Biochemist: A leucine stands out near the target's C-terminus, on a helix among charged residues. The target is the ATP-binding protein of a probable branched-chain amino acid ABC transporter from Halobacteria, and the binder is a 75-residue minibinder.

Target: MSEPIIETENLTKRFGALVANDSISISVDRGEIRGVIGPNGSGKTTFFNNLTGFYTPDEGAVRFNGVDITGWEPHRIAREGMARTFQIVSPFRNMTVTENLLAVDAPDSVDNKRERAQEILEFLEIDHIADNDAEGMSGGQQKLLELGRVLMLDPDCILLDEPSAGVNPALEKRILEHIQELNDQGTTFVMVEHDMDVMRTIADTVTVLDQGKIIAEGSFDDVTGNDRVREAYLGREVDLEEVLA

Starting binder: MKEFKKFLLDIIEELIEKEKEKGFDEEGIEKLEKLKEELEELEVNEFNEKKIEMKRTEIGKIYFKYKGKENYLLR

How do they meet?

Structural biologist: That leucine, Leu234, touches the binder's first and third helices, while the first also reaches target Met196 and Asp197. All structures and outcomes here are computed predictions, and real binding may differ.

Biochemist: What does p.Phe7Ile do in the binder's first helix?

Structural biologist: It scores far below the starting design. Phe7 lies against target Met196, Thr224, Arg230 and Tyr233, and with isoleucine the model cannot place the binder reliably. The smaller, branched side chain probably cannot fill the ring's space.

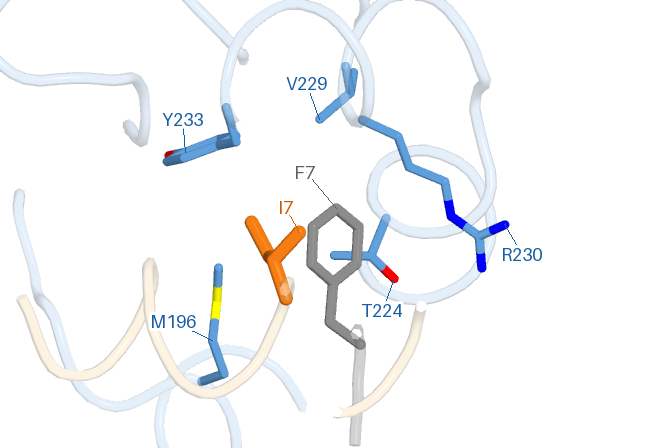
The p.Phe7Ile change near Met196, Thr224, Arg230 and Tyr233, with the old side chain gray, the new one orange and target residues blue. Throughout, dashed lines are the polar contacts of just the one model drawn; the text counts only contacts that most of the models share.

Biochemist: And p.Phe7Tyr/p.Ile11Thr?

Structural biologist: That candidate is predicted to bind far worse, with no dependable pose. Ile11 normally rests on target Arg230 and Leu234. Both changes add hydroxyls to greasy contacts, and either could be responsible.

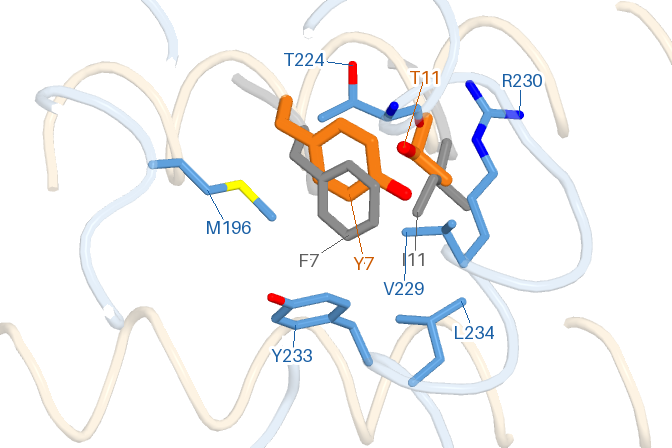
The p.Phe7Tyr/p.Ile11Thr changes, laid onto the earlier pose, near Met196, Tyr233 and Leu234.

Biochemist: What about p.Glu3Trp?

Structural biologist: It is inferior by the score. Glu3 forms a salt bridge with target Arg200, a backbone hydrogen bond to Asp197, and contacts with Met196 and Phe220. Tryptophan keeps only Met196 and adds Thr224. Binder Phe4 and Phe7 also leave Met196, suggesting that the bulky ring crowds its neighbours.

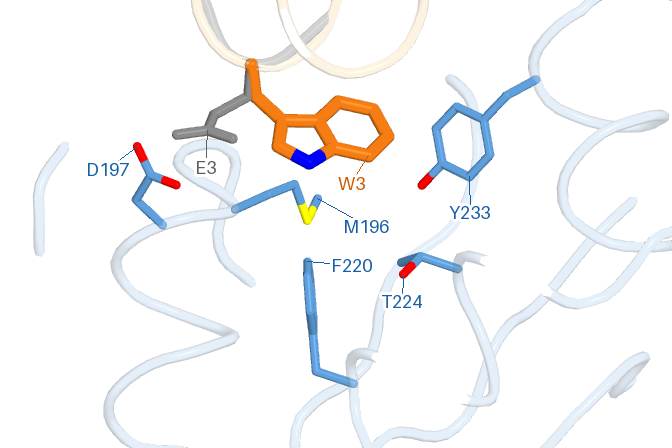
The p.Glu3Trp change near Met196, Asp197 and Thr224, with the old binder laid onto the new pose.

Biochemist: How does p.Met1Phe/p.Lys2Ser fare at the N-terminus?

Structural biologist: It is less likely to bind, by the model. Both positions keep their backbone hydrogen bonds to target Asp197, but the binder shifts, parting its Arg56 side chain from Leu234 and breaking the salt bridge from its Lys69 to Glu231.

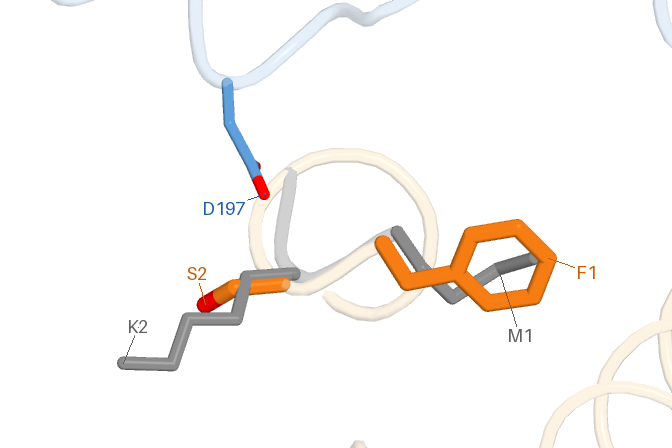
The p.Met1Phe/p.Lys2Ser changes beside Asp197.

Biochemist: What happens with p.Glu14Asp/p.Gly68Asp?

Structural biologist: It scores above the starting design and becomes the best design so far. The shorter Asp14 keeps the salt bridge to target Arg230 without Glu14's closeness to the like-charged Asp227. In the third helix, Asp68 pairs with target Arg236, where glycine had no lasting contact. Either could help, though binder Lys69 loses its bridge to Glu231.

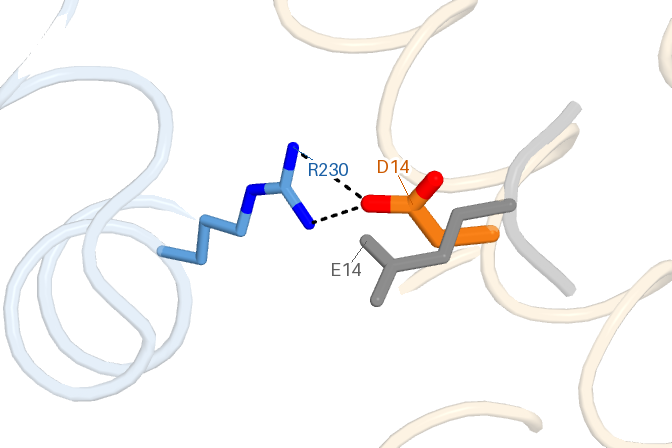
The p.Glu14Asp change beside Arg230.

Biochemist: Building on that, what of p.Arg56Val/p.Phe64Asn?

Structural biologist: It is predicted to bind worse. Val56 still touches target Leu234 and adds Glu237, but lacks arginine's hydrogen bonds to the backbone of Tyr233 and Leu234. Asn64 gives up the ring's contacts with Glu231, Leu234, Gly235 and Arg236. Both losses plausibly matter.

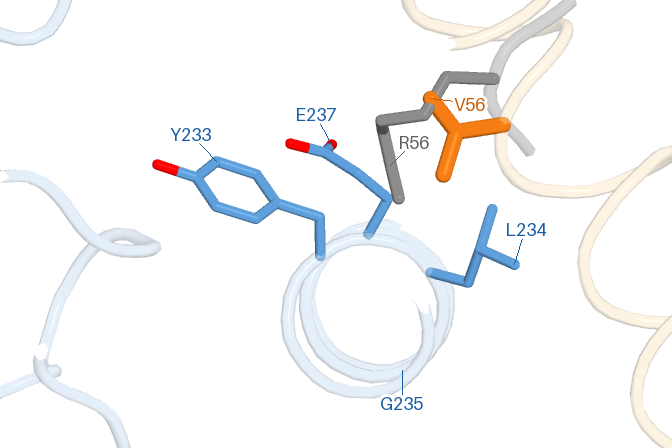
The p.Arg56Val change near Tyr233, Leu234 and Glu237.

Biochemist: And p.Arg56Tyr/p.Tyr63Ile?

Structural biologist: This is far inferior by the score, and its placement is uncertain. It removes Arg56's hydrogen-bonding group along with the Tyr63 ring that covers target Glu231 and Leu234, so I cannot separate the effects.

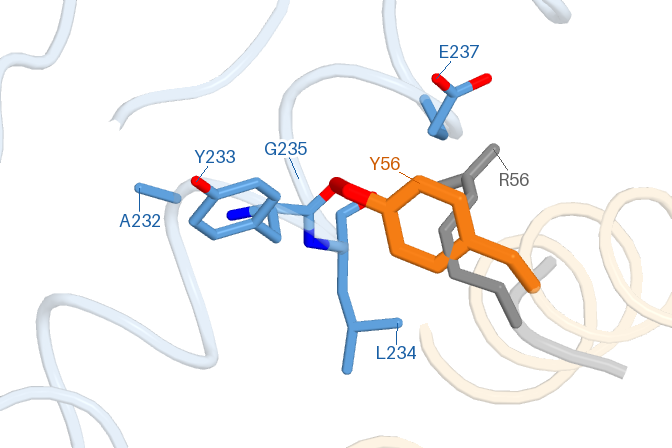
The p.Arg56Tyr change near Tyr233, Leu234 and Gly235.

Biochemist: What does p.Phe7Tyr/p.Tyr63His give?

Structural biologist: A candidate far less likely to bind, by the model, again without a trustworthy pose. Both positions stay aromatic, but a hydroxyl may fit poorly near target Met196, and the smaller, more polar histidine may cover Leu234 less well.

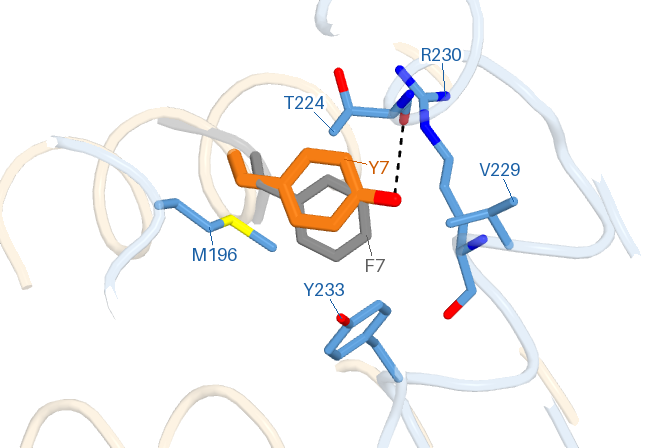
The p.Phe7Tyr change near Met196, Thr224 and Tyr233.

Biochemist: How about p.Gly60Asn/p.Phe64Tyr?

Structural biologist: It scores below the best design so far. Gly60 only grazes target Leu234, whereas Asn60 hydrogen-bonds to the backbone of Leu234, Gly235, Arg236 and Val238. Tyr64 bonds to the Gly235 backbone and touches Arg236 and Glu237, but leaves Glu231 and Leu234. The added hydrogen bonds may not repay that lost packing.

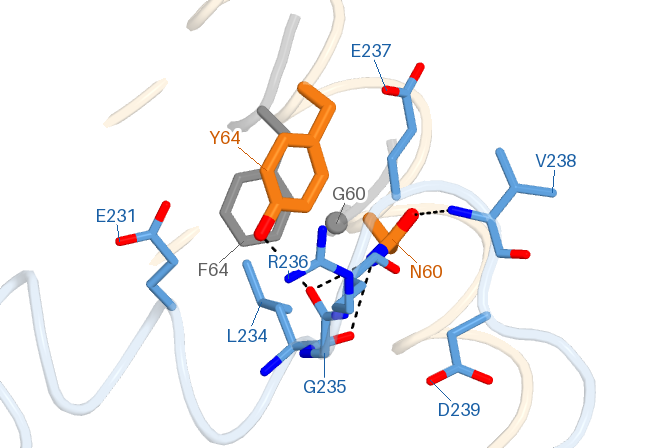
The p.Gly60Asn/p.Phe64Tyr changes near Leu234, Gly235, Arg236 and Glu237.

Biochemist: What about p.Lys2Trp/p.Asp14Glu?

Structural biologist: It is predicted to bind far worse. Trp2 keeps the backbone bond to target Asp197, and Glu14 keeps the Arg230 bridge while again approaching Asp227. Repulsion may contribute, but these contacts hardly explain so large a drop.

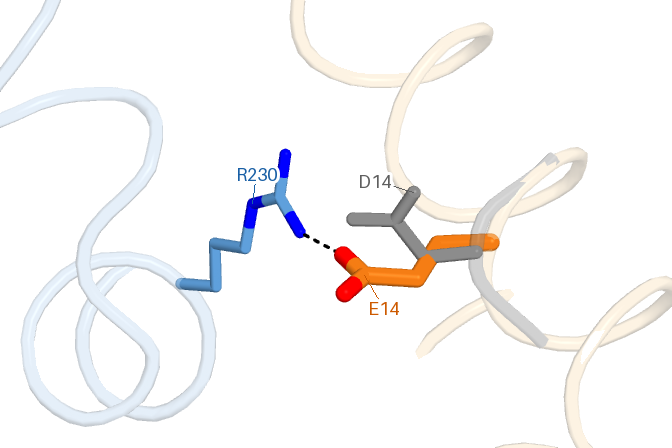
The p.Asp14Glu change beside Arg230.

Biochemist: And p.Ile59Arg/p.Asp68Asn?

Structural biologist: It scores far below the best design so far, and the binder sits differently. Ile59's hydrophobic contact with target Leu234 gives way to a backbone hydrogen bond with Arg236, while neutral Asn68 loses the salt bridge to that arginine.

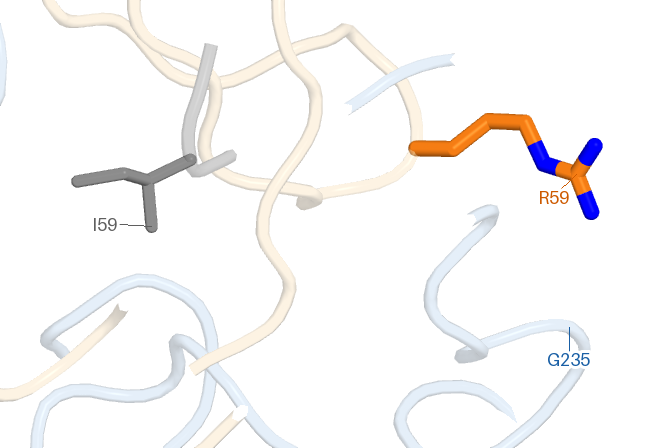
The p.Ile59Arg change near Gly235, with the old binder laid onto the new pose.

Biochemist: What comes of p.Phe7Val/p.Asp68Thr?

Structural biologist: It is far less likely to bind, by the model, which finds no convincing arrangement. Valine probably underfills Phe7's space, as isoleucine seems to, and threonine has no charge to offer target Arg236.

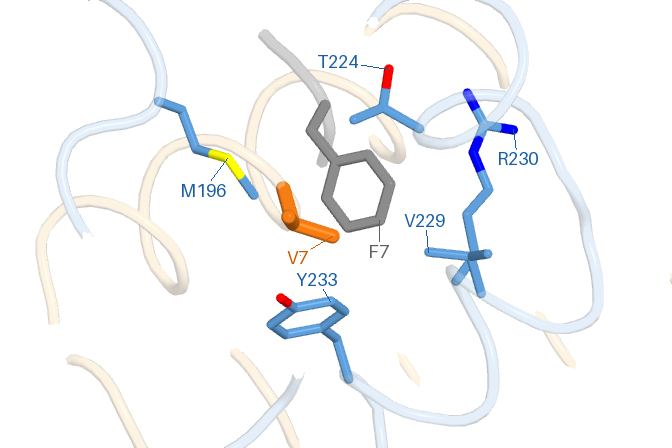
The p.Phe7Val change near Met196, Thr224 and Tyr233.

Biochemist: What does p.Val44Ala do, in a binder loop?

Structural biologist: It is superior by the score and is carried forward. Neither valine nor alanine holds a contact with the target, so the interface does not explain the gain. An effect on the binder's own fold is possible.

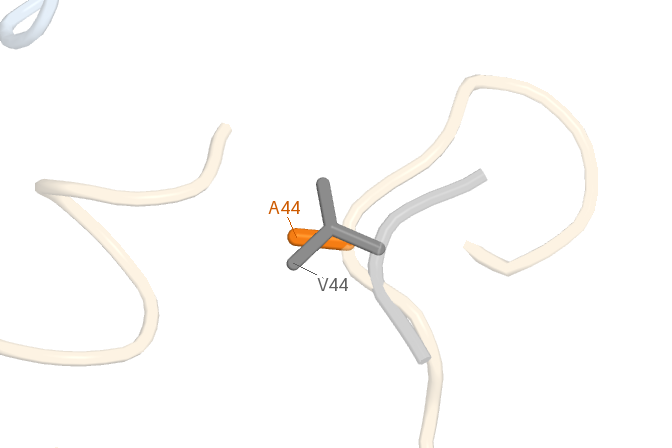
The p.Val44Ala change, with no target residue close enough to draw.

Biochemist: And p.Glu3Ser/p.Phe7Tyr?

Structural biologist: That is predicted to bind far worse. Ser3 hydrogen-bonds to target Asp195 and the backbone of Met196 and Asp197, but loses the Arg200 bridge. Tyr7 bonds to the Thr224 backbone and leaves Arg230. Binder Met1 and Lys2 also release Asp197, so the new bonds seem a poor trade.

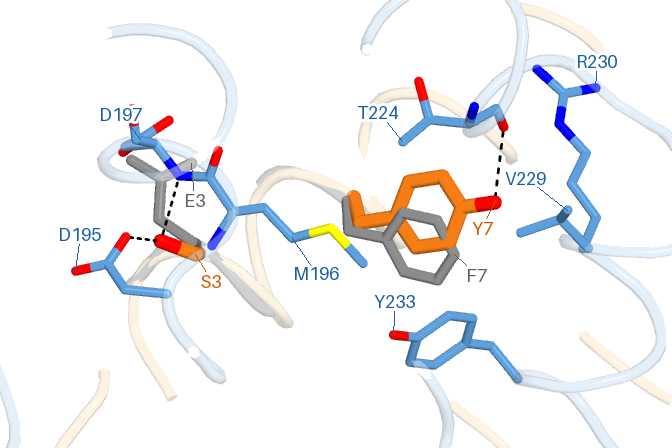
The p.Glu3Ser/p.Phe7Tyr changes near Asp195, Met196, Asp197 and Thr224, with the old binder laid onto the new pose.

Biochemist: How does p.Ile59Lys/p.Phe64Leu compare?

Structural biologist: It is far inferior by the score, with no reliable docking. Both original residues rest on target Leu234. Adding a charge while removing a ring probably spoils that hydrophobic cover.

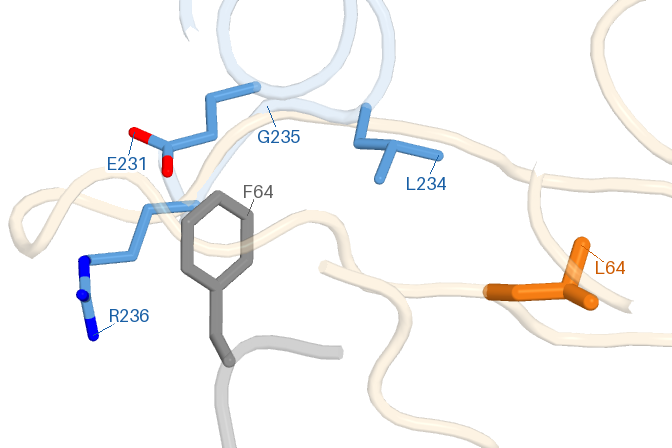
The p.Phe64Leu change, laid onto the earlier pose, near Glu231, Leu234, Gly235 and Arg236.

Biochemist: What about p.Glu19Met/p.Tyr72Ser?

Structural biologist: It scores above the best design so far, and both changes are kept. Neither position, in the first and third helices respectively, steadily touches the target before or after. Binder Lys67 even loses a salt bridge to Glu231, so the contacts leave this gain unexplained.

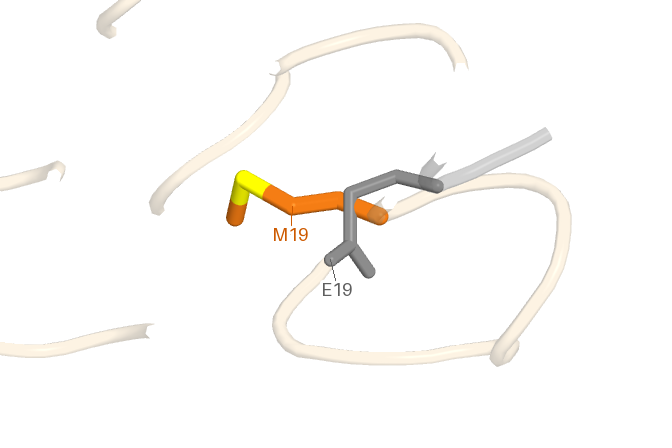
The p.Glu19Met change, with no target residue close enough to draw.

Biochemist: Which design comes out best overall?

Structural biologist: That one, combining p.Glu14Asp/p.Glu19Met/p.Val44Ala/p.Gly68Asp/p.Tyr72Ser. It is predicted to bind far better than the start, with a confidently modelled interface that also pairs binder Lys61 with target Glu237.

Final binder: MKEFKKFLLDIIEDLIEKMKEKGFDEEGIEKLEKLKEELEELEANEFNEKKIEMKRTEIGKIYFKYKDKENSLLR

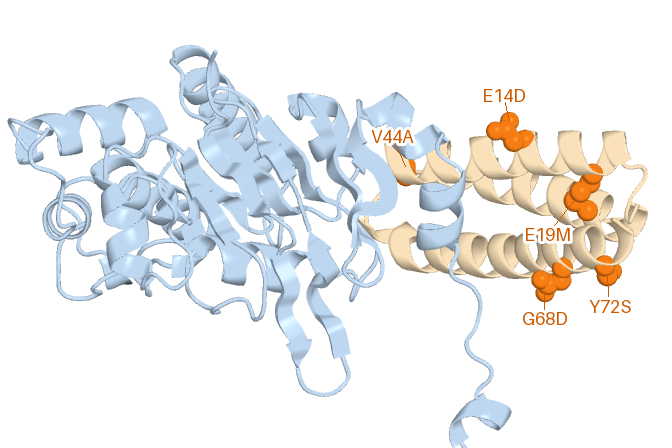
The whole final complex, with the target pale blue, the binder pale orange and side chains that differ from the start as orange spheres.

Biochemist: So what does this target want from a binder?

Structural biologist: The predictions favor phenylalanine at binder position 7, against target Met196 and Tyr233, and glutamate at position 3, facing Arg200, with the N-terminal backbone bonded to Asp197. They favor surrounding target Leu234 with hydrophobic Ile11 and Ile59, aromatic Tyr63 and Phe64, and Arg56 reaching its backbone. Aspartates at binder positions 14 and 68 suit target Arg230 and Arg236. Most of these preferences rest on paired changes, so individual contributions remain uncertain. Avoid shrinking Phe7, putting tryptophan at position 3, bringing positive charge to position 59, or trading hydrophobic packing for extra hydrogen bonds.